# Reading an antibody interface on an AraC family regulator

The target is an AraC family transcriptional regulator from Klebsiella variicola, possibly one domain of it; proteins of this family bind DNA to control genes. The binder is an antibody Fv, a heavy and a light variable domain. Every structure and every verdict below is computed, the verdicts coming from how a structure prediction model rates each variant's interface; nothing here is measured.

Target: MQHHVPLSDSIISNSQTLVNSAIQYIYQNIKNNISVYDISEYLQVSRQYVHRIFKKQTGMTVNTFISHKKNRICDDGYHPRY

Starting design: VH: EVQLVESGGGLIQPGGSLRLSCAASGFTISSYAMSWVRQAPGKGLEWVSVIFRRGTIYYADSVKGRFTISRDNSKNTLYLQMSSLRAEDTAVYYCARLNFIALAYWGQGTMVTVSS VL: DIQMTQSPFTLSASVGDRVTITCRASQSFYINVNWYQQKPGKAPKLLIYANNNLLSGVPSRFSGSESGTDFTLTISSLQPEDFATYYCQQHSATSITFGQGTKVEIK

Here is the predicted structure of the unmutated complex.
Amino acid sequence: MQHHVPLSDSIISNSQTLVNSAIQYIYQNIKNNISVYDISEYLQVSRQYVHRIFKKQTGMTVNTFISHKKNRICDDGYHPRY
Amino acid sequence: EVQLVESGGGLIQPGGSLRLSCAASGFTISSYAMSWVRQAPGKGLEWVSVIFRRGTIYYADSVKGRFTISRDNSKNTLYLQMSSLRAEDTAVYYCARLNFIALAYWGQGTMVTVSS
Amino acid sequence: DIQMTQSPFTLSASVGDRVTITCRASQSFYINVNWYQQKPGKAPKLLIYANNNLLSGVPSRFSGSESGTDFTLTISSLQPEDFATYYCQQHSATSITFGQGTKVEIK
Repeated sequence: MQHHVPLSDSIISNSQTLVNSAIQYIYQNIKNNISVYDISEYLQVSRQYVHRIFKKQTGMTVNTFISHKKNRICDDGYHPRY
Repeated sequence: EVQLVESGGGLIQPGGSLRLSCAASGFTISSYAMSWVRQAPGKGLEWVSVIFRRGTIYYADSVKGRFTISRDNSKNTLYLQMSSLRAEDTAVYYCARLNFIALAYWGQGTMVTVSS
Repeated sequence: DIQMTQSPFTLSASVGDRVTITCRASQSFYINVNWYQQKPGKAPKLLIYANNNLLSGVPSRFSGSESGTDFTLTISSLQPEDFATYYCQQHSATSITFGQGTKVEIK
């Protein structure tokens, strides 16, 4: 099973922290090509889990979020603290 | 129980080579990013290298070109191949496992001394 | 490339004191910072991950916070077992960087 919510490792506790860290990764790397695979490798959880929790918490897919932030950086240089 | 046991440290001349091993138990090493961190005597922690689950590798600038991180999944073991060793590489070398974005489990360390 | 500047280098305190240790990041936003405790002759031990998440089993007197580029570890009431060296650490996409460490000593 590559739904690696680390159940045996009690260190990672909530999806809000994971999504916040995914957003930090996206902003740090917004000038590069970013994939869900890259985010899942950074967070050390499954790609499927990233996709699910990201949509649940932000209301949009990872790819849509990346596209929005690339467009906003081109338009106004905005960096939301989310 | 998660355990990490480093070995292979010792006294080596400058310019020499040494391979460190980190035997993992209680988990499958290929399921986590793994890192080497070193600490010179009386000094702070210095990150050395990381290998991610899919095999992507990064090095600190101070060791790039001289050190190679690798793993053997059949032996559940992480390696650090060190070459062109210098006095400033003298340190305790720790093996650590990343959970999420943090170095959650650490070995006891193995001492490398680079001295004439 | 994110530099972590940790202060103070050494801190003298008494049991019961409130202790605050600060790391300042060279970049101003979206940084995850972890905190570690290390006692002499021992490997570091993770205390706090992702700025303010207390690891299970770590006493509640430890807490982490962030404000801009400043990341803090606070010990609300210092205990005898808390005399140790503390490190902050950031994890970017391509590198891991530690602060220089803060040795907490008995006053």

Residues are numbered sequentially along each chain. H: marks the binder's heavy chain and L: its light chain; residues without a prefix belong to the target.

In the starting pose, F100 of H: reaches a mostly greasy patch formed by I12, T17, L18, S21 and L43. H:R53 and H:R54 lie against E41, with H:R53 forming a salt bridge to it. On the light chain, L:Y49 and L:L55 pack on I11, L:N32 hydrogen-bonds to S21 and Q24, and L:Y30 lies along Q24 and Y27. Each round edits the best design so far, called the parent.

## Round 1: F to I at position H:100

Q: Does the variant with F to I at position H:100 outperform the parent at binding?

A: No, it is predicted to underperform, and the parent stays. F100 packs on I12, T17, L18, S21 and L43. I100 keeps I12, L18 and L43 but loses T17 and S21, and its backbone gains a hydrogen bond to Q44. A likely reason is size: isoleucine is smaller than phenylalanine and has no aromatic ring, so it covers less of the patch.

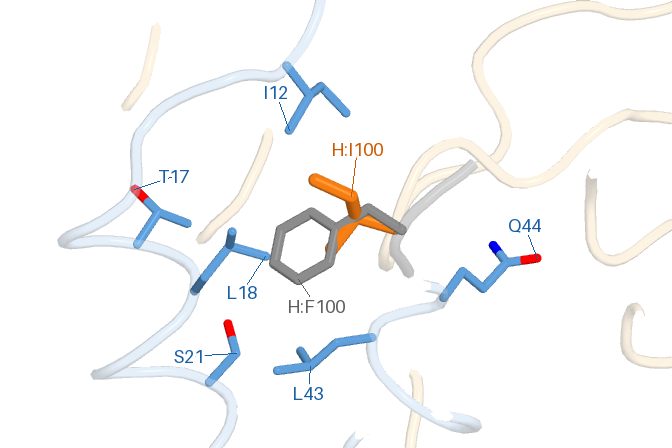
F to I at position H:100, with the old side chain in gray, the new one in orange and target residues including I12, T17, L18, S21 and L43 in blue. Here and below, any dashes link polar atoms that lie close in one sampled model; the description keeps to bonds found in a majority of the models.

## Round 2: F to L at position L:29

Q: Should I expect F to L at position L:29 to leave binding to the target intact, or change it?

A: Leave it about intact, by prediction; the parent stays. Neither F29 nor L29 has a steady contact with the target, so swapping one greasy side chain for another probably matters little here. H:N99 stops packing on D9, with no visible cost.

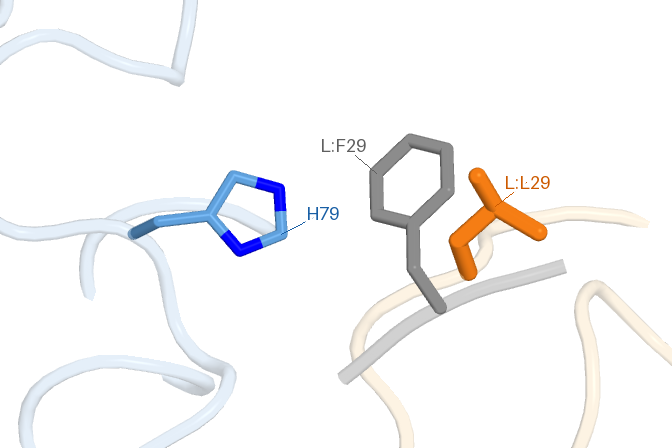
F to L at position L:29, drawn with the target's H79.

## Round 3: L to V at position L:55

Q: Suppose L to V at position L:55 were present. Would this binder become a poorer binder of the target?

A: No, it is predicted to be about as good as before, and the parent stays. L55 packs on I11, and so does V55. Both side chains are greasy, which probably suffices against an isoleucine. H:N99 loses its hydrogen bond to D9 and its packing there, yet the predicted result barely moves.

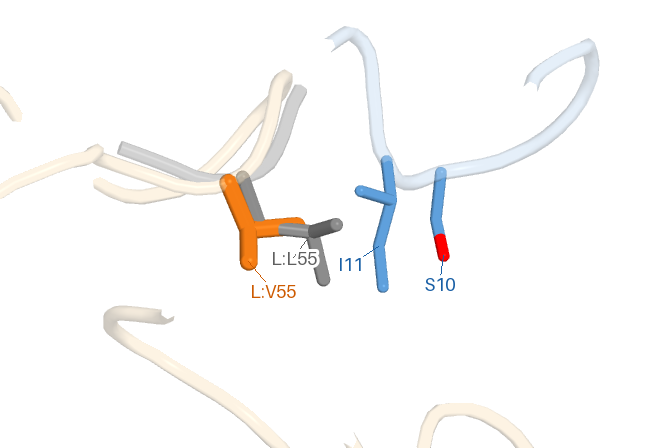
L to V at position L:55, drawn with the target's S10 and I11.

## Round 4: A to K at position H:33

Q: Does A to K at position H:33 confer improved recognition of the target?

A: Yes, recognition is predicted to improve, and this variant becomes the parent. A33 packs on Q44 and hydrogen-bonds to it through its own backbone. K33 keeps both contacts, and its side chain adds a hydrogen bond to the backbone of Y42. Lysine is long and polar where alanine is short and greasy, which plausibly explains the gain.

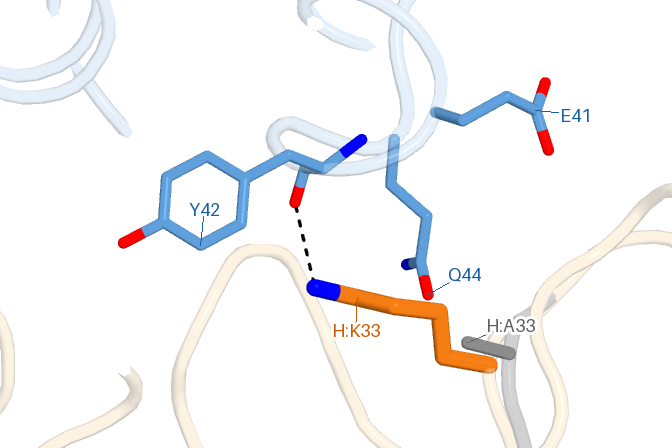
A to K at position H:33, drawn with the target's E41, Y42 and Q44.

## Round 5: T to D at position L:94

Q: Does the variant with T to D at position L:94 outperform the parent?

A: No, the two are predicted to perform alike, and the parent stays. Neither T94 nor D94 has a steady contact with the target, so in this pose the new charge has nothing evident to act on.

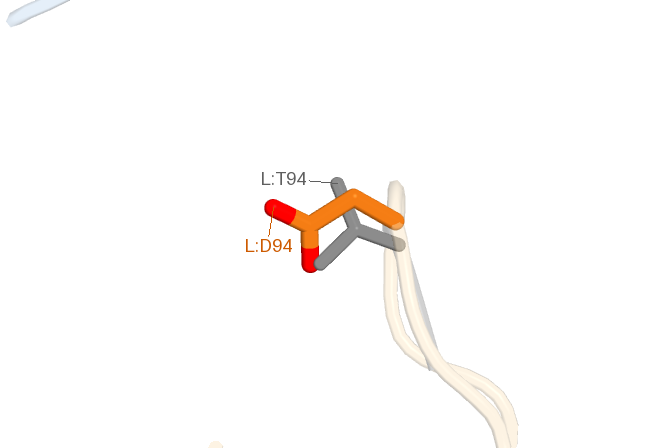
T to D at position L:94, with no target residue close enough to be drawn.

## Round 6: edits at H:33, H:52 and H:100

Q: Should I expect K to Y at position H:33, F to N at H:52 and F to H at H:100, made together, to leave binding intact, or change it?

A: Change it, for the worse, by prediction; the parent stays. Y33 holds the bonds to the backbone of Y42 and to Q44, and adds contacts with E41. But N52 gives up the packing on E41 that F52 had, and H100 no longer packs on T17, S21 or L43. The pose shifts, and H:R53 loses its hydrogen bonds to the backbone of S40 and V45. Two aromatic side chains giving way to smaller, more polar ones may be the cause, but the edits can't be separated.

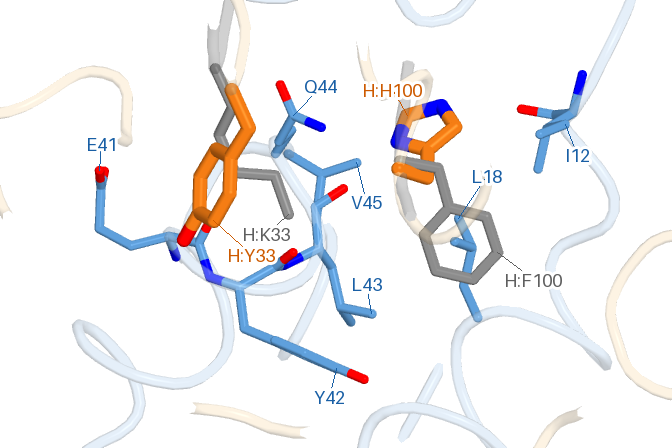
K to Y at position H:33 and F to H at position H:100, drawn with target residues including L18, E41, Y42, L43 and Q44.

## Round 7: F to Y at position H:100

Q: Suppose F to Y at position H:100 were present. Would the binder become a poorer one?

A: No, about as good as before, by prediction; the parent stays. Y100 keeps all of F100's packing on T17, L18, S21 and L43, and adds hydrogen bonds to S21 and to the backbone of T17. The aromatic ring is retained, which fits the steady result. Why the extra bonds bring no predicted gain, the contacts don't say.

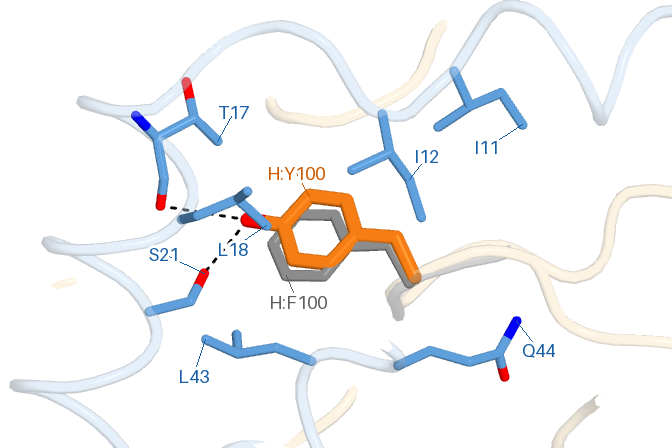
F to Y at position H:100, drawn with target residues including T17, L18, S21 and L43.

## Round 8: edits at H:33, H:52 and H:99

Q: Do K to F at position H:33, F to Y at H:52 and N to D at H:99 together confer improved recognition of the target?

A: No, recognition is predicted to worsen greatly, and the parent stays. Y52 still packs on E41 and D99 still packs on I11, as their predecessors did. F33 packs on E41 and Q44 but loses the hydrogen bonds to Q44 and to the backbone of Y42. H:R53 also loses its salt bridge with E41. Phenylalanine's side chain can't hydrogen-bond as lysine's does, a probable part of the loss, though three edits share the blame.

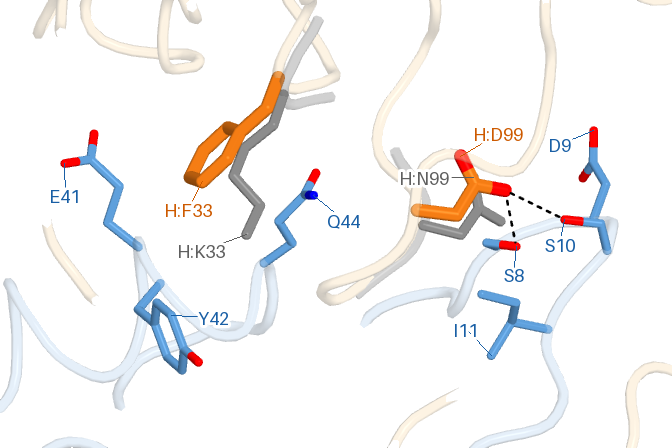
K to F at position H:33 and N to D at position H:99, drawn with target residues including I11, E41, Y42 and Q44.

## Round 9: S to I at position L:92

Q: Does the variant with S to I at position L:92 outperform the parent?

A: No, it is predicted to underperform, and the parent stays. S92 only brushes Q28 and Y42, whereas I92 packs on Q24 and Q28. More contact is not better here, perhaps because a bulky greasy side chain suits two polar glutamines poorly. Elsewhere, H:F100 lets go of T17, and H:A104 and L:L46 let go of I11.

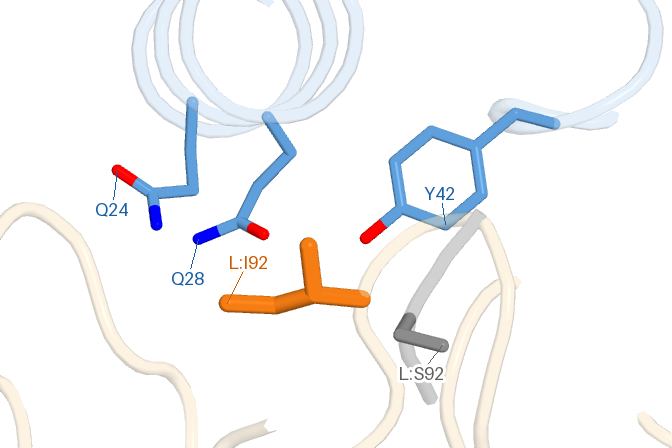
S to I at position L:92, drawn with the target's Q24, Q28 and Y42.

## Round 10: edits at H:53, H:54, H:100 and L:30

Q: Should I expect R to Y at positions H:53 and H:54, F to Y at H:100 and Y to D at L:30 to leave binding intact, or change it?

A: Change it, much for the worse, by prediction; the parent stays. The model can no longer place this complex with confidence, so there are no new contacts to read. In the parent, both arginines engage E41 and L:Y30 packs on I23, Q24, Y27 and P80. F to Y at H:100 is harmless alone, so suspicion falls on the other edits or the combination; losing two positive charges beside a glutamate is a plausible contributor.

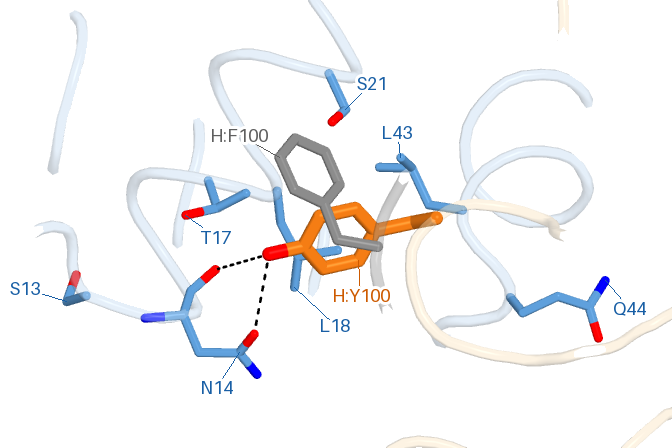
F to Y at position H:100, drawn with target residues including T17, L18, S21 and L43.

## Round 11: edits at H:32, L:49, L:55 and L:92

Q: Suppose Y to F at position H:32, Y to S at L:49, L to Y at L:55 and S to T at L:92 were present. Would the binder become a poorer one?

A: Yes, a far poorer one, by prediction; the parent stays. F32 still packs on Q44, and T92 brushes Q28 and Y42 just as S92 did. The visible damage is around I11: S49 loses Y49's packing on I11 and I12 and its bond to the backbone of I12, while Y55 loses the packing on I11. Serine is much smaller than tyrosine, so L:49 is a reasonable suspect, but not an isolated one.

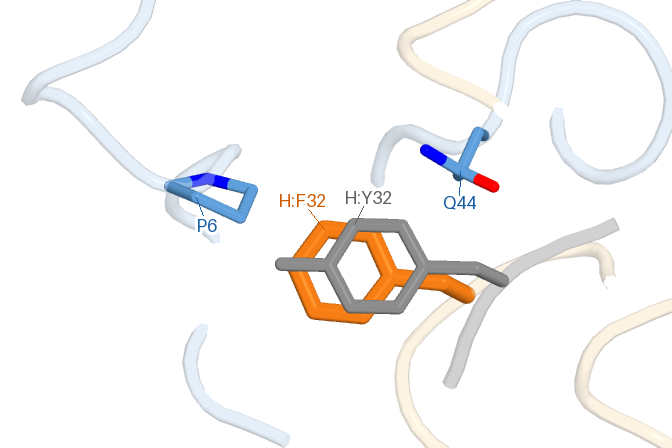
Y to F at position H:32, drawn with the target's P6 and Q44.

## Round 12: edits at H:98, H:99, H:100 and L:93

Q: Do L to I at position H:98, N to D at H:99, F to Y at H:100 and A to S at L:93 together confer improved recognition?

A: Yes, recognition is predicted to improve, and this variant becomes the parent. I98 keeps L98's backbone bond to Q44. D99 still packs on I11 and now hydrogen-bonds to its backbone. Y100 keeps F100's packing and bonds to S21 and the backbone of T17. S93 keeps A93's contacts with Y25 and Q28 and adds a hydrogen bond to N29. New polar groups finding polar partners may explain the gain. F to Y at H:100 alone changed little, so the credit lies with the other edits or the combination.

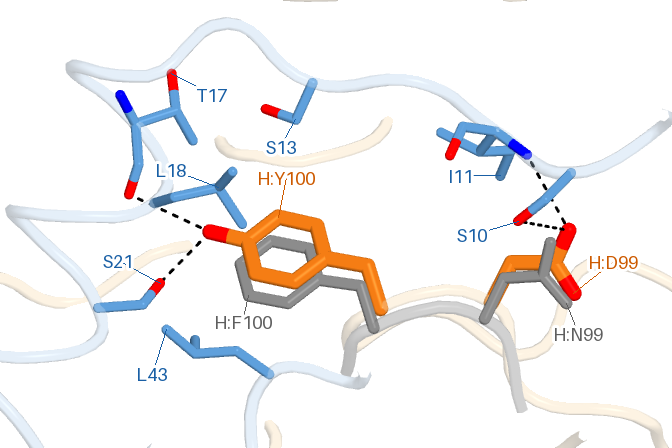
N to D at position H:99 and F to Y at position H:100, drawn with target residues including I11, T17, L18, S21 and L43.

## Round 13: edits at H:98, L:28, L:55 and L:93

Q: Does the variant with I to D at position H:98, S to M at L:28, L to M at L:55 and S to I at L:93 outperform the parent?

A: No, it is predicted to underperform badly, and the parent stays. Again no trustworthy placement emerges, so the new contacts are unknown. In the parent, I98 bonds to Q44 through its backbone, S93 bonds to N29, and S28 and L55 touch the target only lightly. Isoleucine's side chain cannot replace serine's hydrogen bond, one possible factor among four edits.

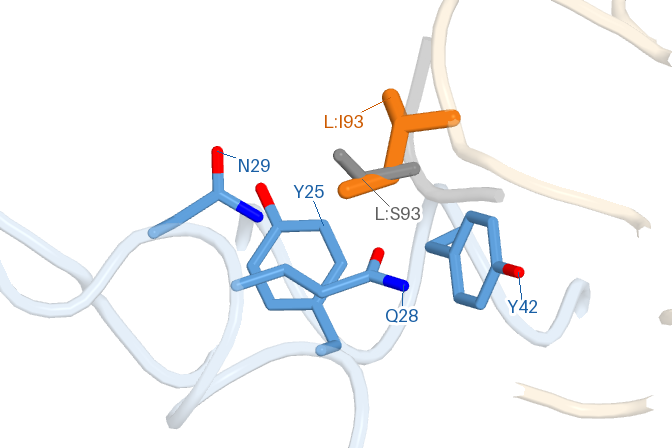
S to I at position L:93, drawn with the target's Y25, Q28, N29 and Y42.

## Round 14: edits at L:30, L:31 and L:94

Q: Should I expect Y to I at position L:30, I to T at L:31 and T to D at L:94 to leave binding intact, or change it?

A: Change it, for the better, by prediction; this variant becomes the parent. I30 gives up Y30's packing on N20, I23, Q24 and Y27, keeping only a light touch on Q24. In exchange, T31 hydrogen-bonds to Q24 through both side chain and backbone, and D94 hydrogen-bonds to Q28. Polar side chains meeting glutamines is a likely reason. T to D at L:94 made no difference alone in the earlier pose, so its share is unclear.

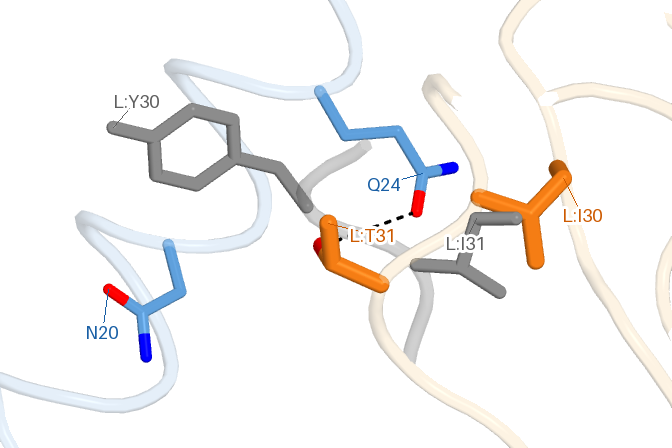
Y to I at position L:30 and I to T at position L:31, with the old binder laid onto the new pose and the target's N20 and Q24 drawn.

## Round 15: edits at H:52, L:30 and L:94

Q: Suppose F to Y at position H:52, I to Y at L:30 and D to T at L:94 were present. Would the binder become a poorer one?

A: Yes, a poorer one, by prediction; the parent stays. Y52 packs on E41 and Y42 just as F52 does, and Y30 regains the packing on N20, I23, Q24 and Y27. But T94 loses D94's hydrogen bond to Q28, and L:T31 loses its backbone bond to Q24. The lost polar contacts may outweigh the recovered packing, though the edits came together.

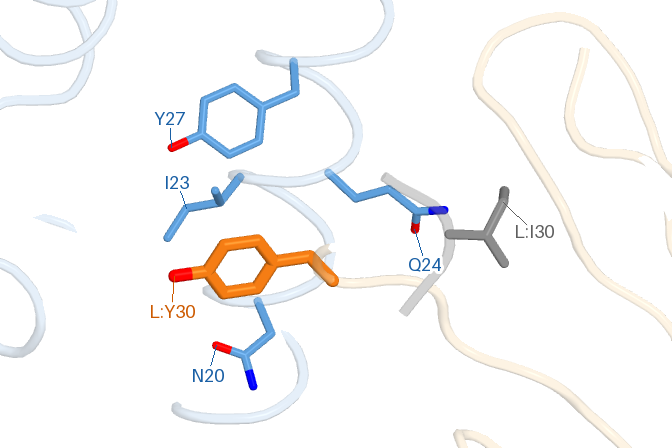
I to Y at position L:30, with the old binder laid onto the new pose and the target's N20, I23, Q24 and Y27 drawn.

## The best design

The parent from round 14 is the overall best, and it is predicted to be far better than the starting design. It carries K33, I98, D99 and Y100 on the heavy chain, and I30, T31, S93 and D94 on the light chain.

Final design: VH: EVQLVESGGGLIQPGGSLRLSCAASGFTISSYKMSWVRQAPGKGLEWVSVIFRRGTIYYADSVKGRFTISRDNSKNTLYLQMSSLRAEDTAVYYCARIDYIALAYWGQGTMVTVSS VL: DIQMTQSPFTLSASVGDRVTITCRASQSFITNVNWYQQKPGKAPKLLIYANNNLLSGVPSRFSGSESGTDFTLTISSLQPEDFATYYCQQHSSDSITFGQGTKVEIK

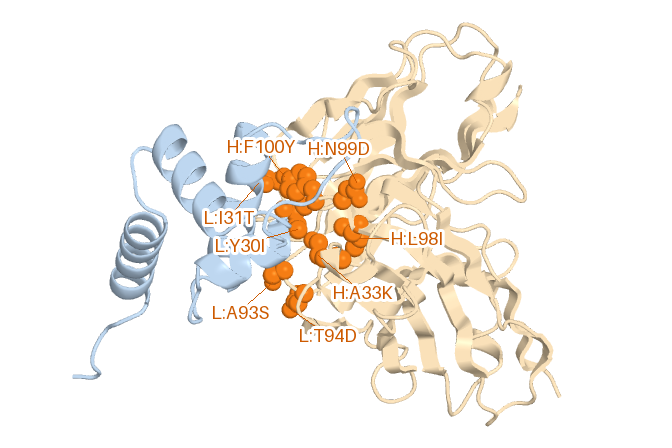
The whole final complex, with the target in pale blue, the binder in pale orange and the side chains that differ from the start as orange spheres.

## What this target wants from a binder

The predictions favor a large aromatic side chain at H:100, over the patch of T17, L18, S21 and L43. Phenylalanine and tyrosine serve alike when swapped alone, and isoleucine is worse; histidine appears only in a losing combination.

At H:33 they favor lysine, which reaches the backbone of Y42. That gain over alanine is isolated; the poorer showings of tyrosine and phenylalanine came alongside other edits. Nearby, arginines at H:53 and H:54 suit the negative charge of E41, and replacing both accompanied a collapse of the predicted pose. Keeping phenylalanine at H:52 is prudent but unproven.

Around I11, L:55 tolerates leucine or valine, while tyrosine at L:49 looks worth keeping, on evidence from one combined round. Aspartate at H:99 appears in both a much worse and a better variant, so its value depends on its company or remains unsettled.

Along Q24, Q28 and N29, the predictions favor small or polar light-chain side chains: threonine at L:31, serine at L:92 and L:93, aspartate at L:94. Only the harm of isoleucine at L:92 is isolated. The thing to avoid is greasy bulk against these polar residues, and trusting a larger contact area to mean a better binder.